The binder covers a tyrosine-rich surface of strands and adjoining loops on a DUF1566 domain-containing protein from Oxalobacteraceae. All structures and binding outcomes here are computed predictions, not laboratory measurements.

Target sequence: MSKQQFMAENLQEGEIYAGLILGKDGAADYHLFLQPGKATGVAWQAAMDWAKKLGRSLPTRAEQALLFANLKHEFEPRYYWSSEQAGPSYAWYQDFDFGYQYYDNRSYEGRARAVRRLEI

Starting nanobody (VHH): QLQLVETGGGLVKPGGSLRLSCVVSGFTVSDYRMAWVRQAPGKELEWVSDIEEYYGRIYYADSVKGRFTISTDNAKNTLYLQMSSLKPEDTAVYYCARLDVIWGIVTEYWGQGTQVTVSS

Here is the predicted structure of the unmutated complex.
Amino acid sequence: MSKQQFMAENLQEGEIYAGLILGKDGAADYHLFLQPGKATGVAWQAAMDWAKKLGRSLPTRAEQALLFANLKHEFEPRYYWSSEQAGPSYAWYQDFDFGYQYYDNRSYEGRARAVRRLEI
Amino acid sequence: QLQLVETGGGLVKPGGSLRLSCVVSGFTVSDYRMAWVRQAPGKELEWVSDIEEYYGRIYYADSVKGRFTISTDNAKNTLYLQMSSLKPEDTAVYYCARLDVIWGIVTEYWGQGTQVTVSS
């Protein structure tokens, strides 16, 4: 299956293909798709809820690394929440200007984008 | 042995100023992300400000921006919170905290707290 054929068959409206995530510990590999739309000025739980209302998810840290590598220009040069907590009061984010990952308090405002996963 | 000791709290009239100090021992203040956290009577914890001197990062909660300043003095191994234009809603116990990341989880080390009361 060519990349063009794969995209024609699997890309939903407004999505952008981000690439392949390799499964760990017996998990399936999967394709990652960046979703249309964004949230701004949101605390972490509000970002999680926003993605859930779309029927989607915030990206994991590994997925954010792939998004930065392949789709950096689809983001503002700001930080974006991941789905991963760093303890009861903190969550991980990625800066889309320089690509570093770090943590902040869940009550701090950030941005969010959502992803869809397609298992192979 | 890790210790954090807050001082400088007290009673002050609205519009007044106070400087809180947190003397730390067992580590170098500039090597860690350090925070001021407060708890007003009957309310949840509020992360007021944090600083990571090594990376040049400073955060302020919207409720204190322009009125409070966080800083460190490495020679005295001390974290400060300069509070100005104080309001009754700033009344709280203020805690100094060191943030550490172990295996992707933030661990918080707290001082004993110092009471700030803003009242006529």

Numbering is sequential along each chain and follows no antibody scheme. The binder's CDR3 lies against target A86, Y90, W92 and Y103, CDR1 meets target Y103 and D104, and CDR2 covers target Y102 and Y108. Each mutant is made from and compared with the incumbent, the best design so far, beginning with the starting nanobody.

## Mutant 1: G104W/I105N

In CDR3, G104 grazes target A86 and W92, while I105 rests on target A86. Swapped into the incumbent, G104W/I105N impairs predicted binding, and no reliable pose emerges. Tryptophan may crowd the site, or asparagine may sacrifice nonpolar contact, but the effects cannot be separated.

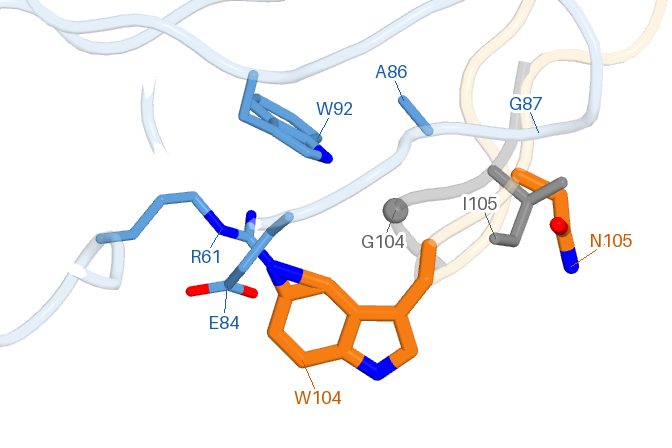
G104W/I105N, with old side chains gray, new ones orange, and target R61, E84, A86, G87 and W92 blue. Throughout, dashed lines are the polar contacts of just the one model drawn; only those that persist from model to model count as bonds in the text.

## Mutant 2: R57S/V101D

R57 in CDR2 leans on target Y102, and V101 in CDR3 on target W92 and Y103. Were the binder to take on R57S/V101D, the expected result would be weaker binding. Its placement is uncertain. Burying a carboxylate against aromatic rings is plausibly costly, though the serine could also contribute.

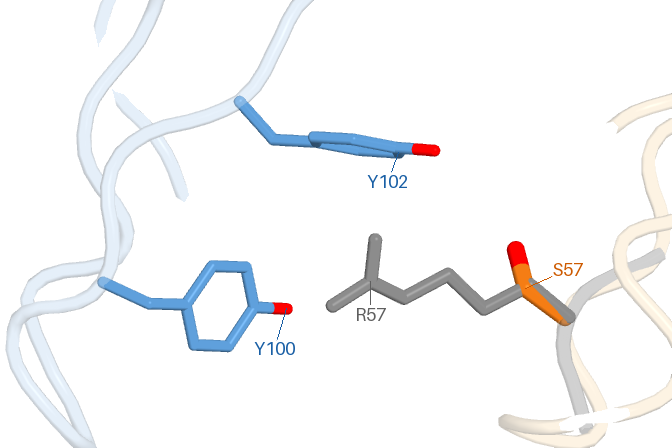
R57S overlaid on the incumbent's pose, near target Y100 and Y102.

## Mutant 3: R57H

Here binder R57, lying against target Y102, changes alone. R57H seems to hurt predicted binding, so the starting design stays. There are no dependable contacts to explain why, although a rigid ring may fit less easily than a flexible chain.

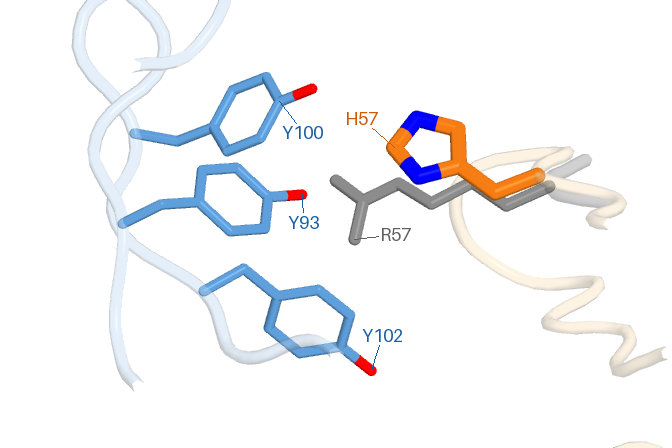
R57H overlaid on the incumbent's pose, near target Y93, Y100 and Y102.

## Mutant 4: G104D

Binder G104 has no side chain and only brushes target A86 and W92. Following G104D, the target is predicted to be bound far better, and this mutant becomes the incumbent.

The aspartate forms a salt bridge with target R61, on a helix, and meets target W92 through packing and a backbone hydrogen bond. Binder E108 also gains a hydrogen bond to target Y90. The likely reason for the gain is that a short acid pairs with a previously unused positive charge and steadies CDR3.

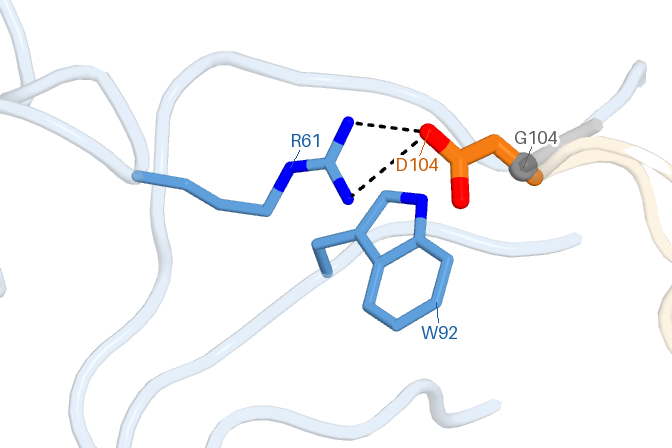
G104D beside target R61 and W92.

## Mutant 5: Y55R/V101L

Y55 in CDR2 has no lasting target contact, while binder V101 touches target W92 and Y103. Swapped into the incumbent, Y55R/V101L boosts predicted binding, and both mutations carry forward. Leucine keeps valine's partners, and both new side chains reach target Y102. Fuller coverage of that ring may explain the gain, but neither mutation can be credited alone.

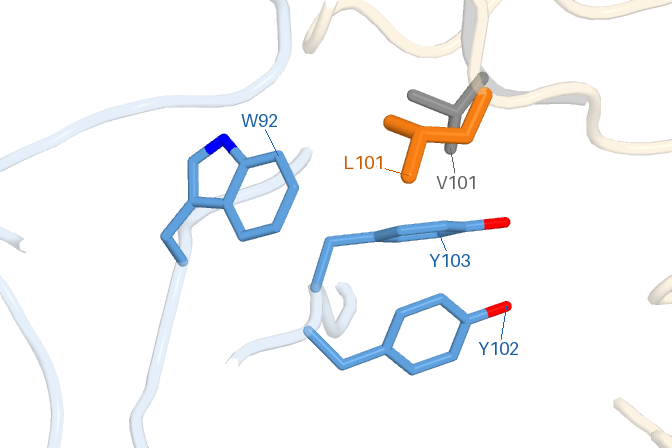
V101L among target W92, Y102 and Y103.

## Mutant 6: R57N

In this incumbent, binder R57 touches target Y79, hydrogen-bonds to target Y93 and forms a salt bridge with target D104. Were the binder to take on R57N, predicted binding would stay about the same, so arginine remains. Asparagine makes no persistent contact, suggesting that arginine's interactions bring little net benefit here.

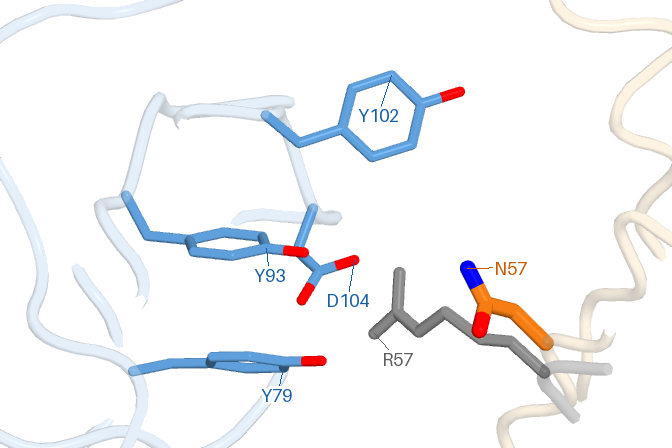
R57N near target Y79, Y93, Y102 and D104.

## Mutant 7: R33K

R33 in CDR1 lies against target Y103, hydrogen-bonds to its backbone and forms a salt bridge with target D104. In the prediction, R33K seems to hurt. Lysine preserves these contacts, but binder E52 loses its hydrogen bond to target Y102. Arginine's broad guanidinium group may organize its neighbours in a way that charge alone cannot.

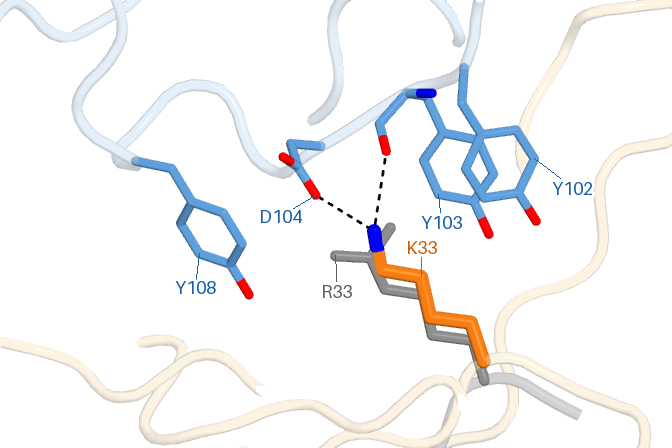
R33K beside target Y102, Y103, D104 and Y108.

## Mutant 8: R33I/D50F

Binder R33 engages target Y103 and D104, while D50 in CDR2 touches and hydrogen-bonds to target Y108. Following R33I/D50F, the target is expected to be bound far worse than by the incumbent. No convincing pose results. Neither new side chain can hydrogen-bond, so either could disrupt this polar patch.

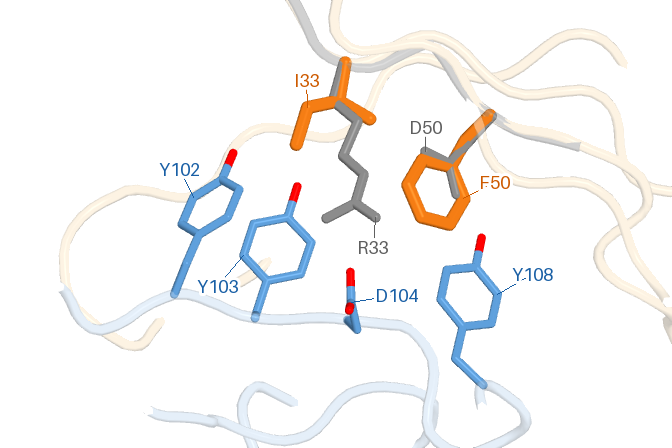
R33I/D50F overlaid on the incumbent's pose, with target Y102, Y103, D104 and Y108.

## Mutant 9: R57P/L99T

Binder R57 contacts target Y79, Y93 and D104, and L99 in CDR3 sits against target Y90. Swapped in together, R57P/L99T severely impairs modelled binding and leaves the pose unresolved. Proline may distort the backbone, threonine may cover the tyrosine poorly, or both.

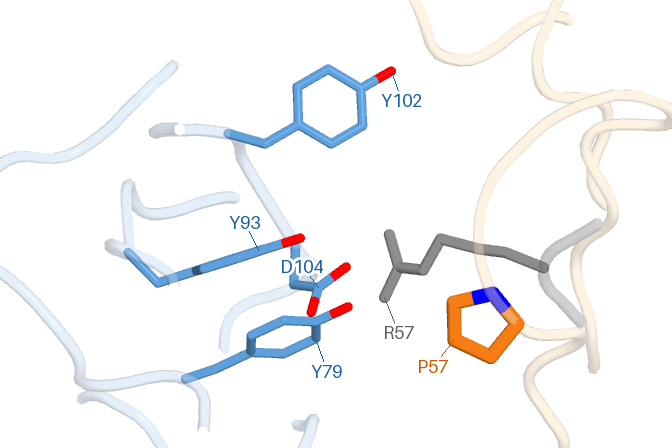
R57P overlaid on the incumbent's pose, near target Y79, Y93, Y102 and D104.

## Mutant 10: E52W

E52 in CDR2 rests against target Y102 and hydrogen-bonds to it. Were the binder to take on E52W, the result would be a large predicted loss of binding. The new contacts are uncertain, but a bulky indole probably cannot fit where glutamate does, nor replace it as a hydrogen-bond acceptor.

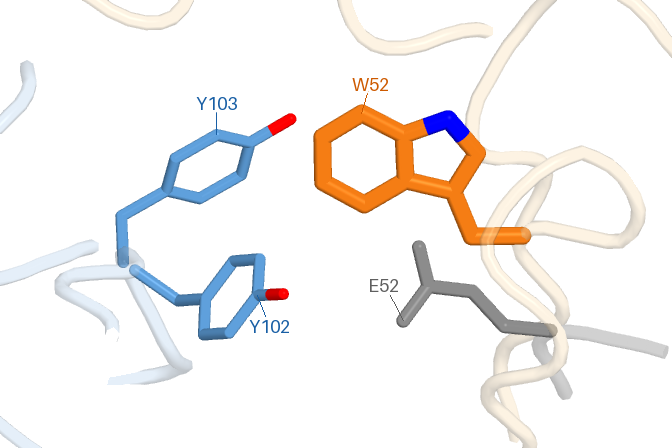
E52W beside target Y102 and Y103.

## Mutant 11: I105E

Binder I105 lies on the target loop at A86 and G87. I105E seems to do almost nothing to predicted binding and is not kept. Glutamate retains only the contact with target G87, which suggests a position exposed enough to tolerate charge.

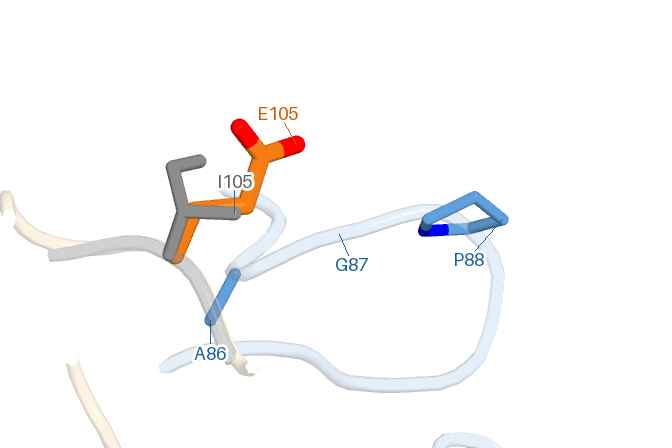
I105E beside target A86, G87 and P88.

## Mutant 12: D104Y/V106L

Binder D104 pairs with target R61 and touches target W92. Nearby, binder V106 shares a backbone hydrogen bond with target A86 and nestles against target Y90 and Y103. Following D104Y/V106L, computed binding is far worse, with no trustworthy pose. Tyrosine cannot form the salt bridge and leucine may crowd the rings, so either could be responsible.

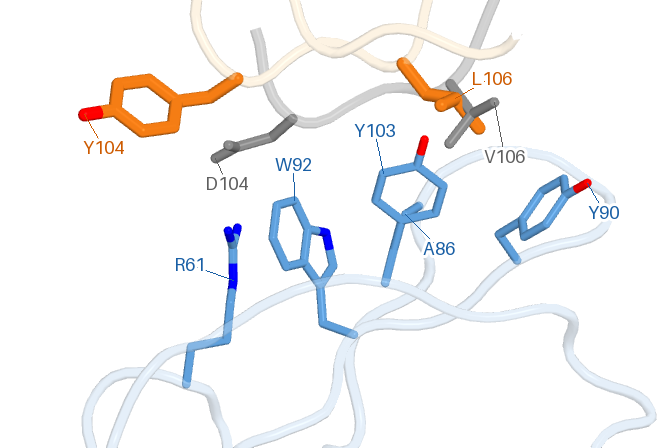
D104Y/V106L among target R61, A86, Y90, W92 and Y103.

## Mutant 13: L99N

Binder L99 offers a nonpolar surface to target Y90. Swapped into the incumbent, L99N sharply impairs predicted binding, and the binder cannot be placed reliably. Asparagine is not much smaller but is polar, so the tyrosine probably needs a hydrophobic partner here.

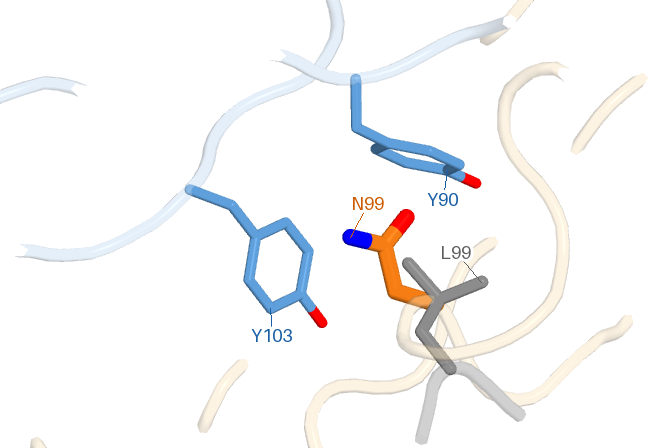
L99N overlaid on the incumbent's pose, beside target Y90 and Y103.

## Mutant 14: L101F/D104H

Binder L101 touches target W92, Y102 and Y103, while binder D104 engages target R61 and W92. Were the binder to take on L101F/D104H, a large loss of binding would be expected. No clear pose emerges. Phenylalanine may overfill the space between the rings, and histidine lacks the negative charge that suits target R61.

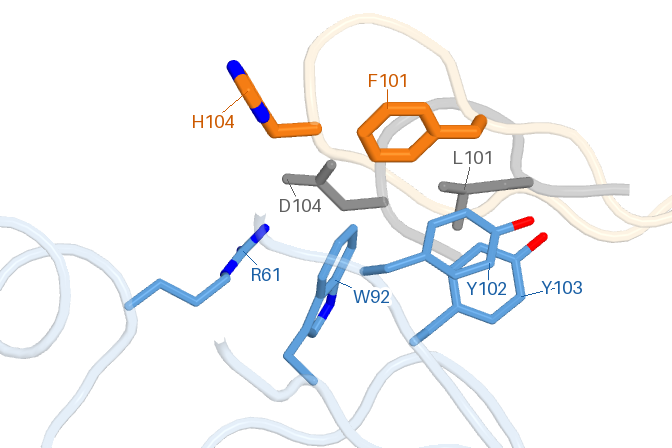
L101F/D104H among target R61, W92, Y102 and Y103.

## Mutant 15: E53P/R57H

In CDR2, E53 has no stable target partner, whereas R57 meets target Y79, Y93 and D104. E53P/R57H seems to hurt predicted binding badly, leaving the contacts unknown. Histidine alone is unfavorable in the starting design, and proline may add loop strain, but their shares here are unclear.

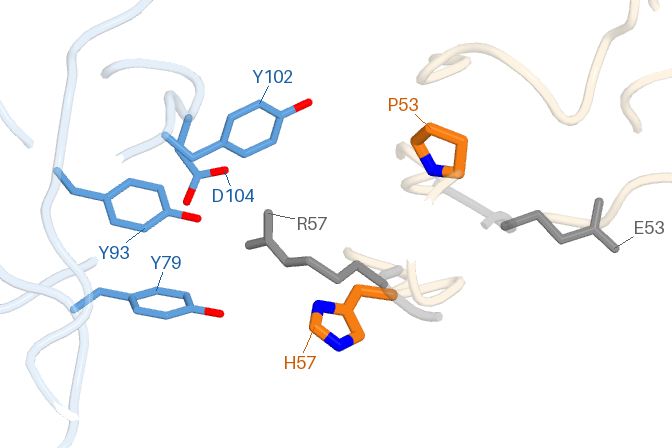
E53P/R57H overlaid on the incumbent's pose, near target Y79, Y93, Y102 and D104.

## Mutant 16: Y54S

Y54 in CDR2 only skims target Y102. Following Y54S, the target is predicted to be bound better, and this mutant becomes the incumbent. Serine makes no consistent target contact, so the contacts do not explain the gain. A smaller side chain may simply let the loop settle.

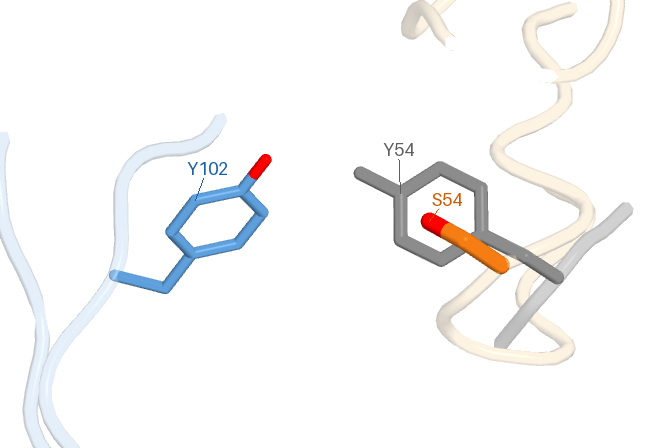
Y54S near target Y102.

## Mutant 17: R33F

Binder R33 still holds target Y103 and D104. Swapped into the incumbent, R33F greatly impairs predicted binding and yields no credible pose. Phenylalanine could in principle lie against a tyrosine, but it supplies neither the hydrogen bond nor the salt bridge, a likely cause of the loss.

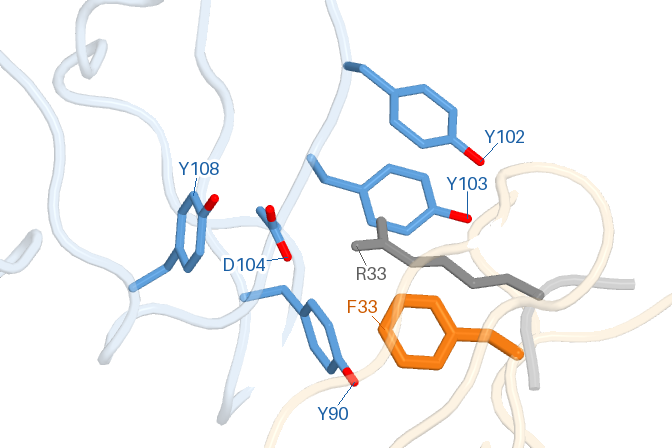
R33F among target Y90, Y102, Y103, D104 and Y108.

## The design and its interface

The best design carries Y54S/Y55R/V101L/G104D. It is predicted to bind far better than the start, with moderate confidence in the modelled interface.

Final sequence: QLQLVETGGGLVKPGGSLRLSCVVSGFTVSDYRMAWVRQAPGKELEWVSDIEESRGRIYYADSVKGRFTISTDNAKNTLYLQMSSLKPEDTAVYYCARLDLIWDIVTEYWGQGTQVTVSS

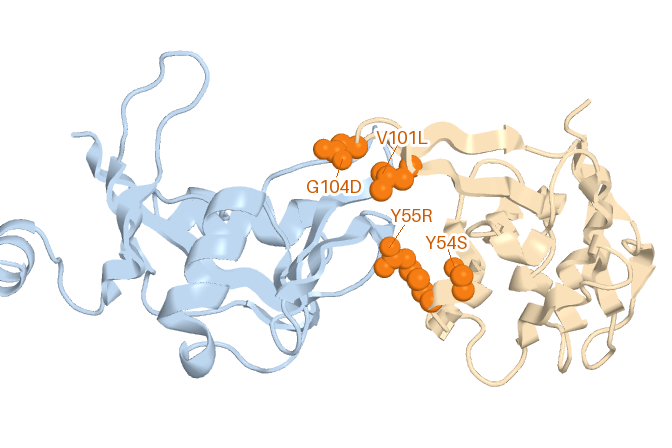
The final complex, with the target pale blue, the binder pale orange and side chains that differ from the start as orange spheres.

In the binder's CDR3, the predictions most clearly favor aspartate at 104, facing target R61. They also favor aliphatic side chains against the target's aromatic rings, especially leucine at 99 on target Y90. Binder L101 and V106 fit this pattern, though they are only changed alongside other positions.

Across CDR1 and CDR2, the predictions favor arginine at 33 for target Y103 and D104, where even lysine falls short, and glutamate at 52 for target Y102. Serine is preferred to tyrosine at binder position 54, while binder R55 is supported only together with L101. Binder D50 and framework W47 hydrogen-bond to target Y108 and Y90 respectively, but their individual worth is untested.

The binder has some freedom at 105, which accepts glutamate, and at 57, which accepts asparagine although mutants with histidine there fare worse. The predictions argue against aromatic residues at 33 or 52, a polar residue at 99 and, on the evidence of paired mutations only, rings at 104 or prolines at 53 and 57.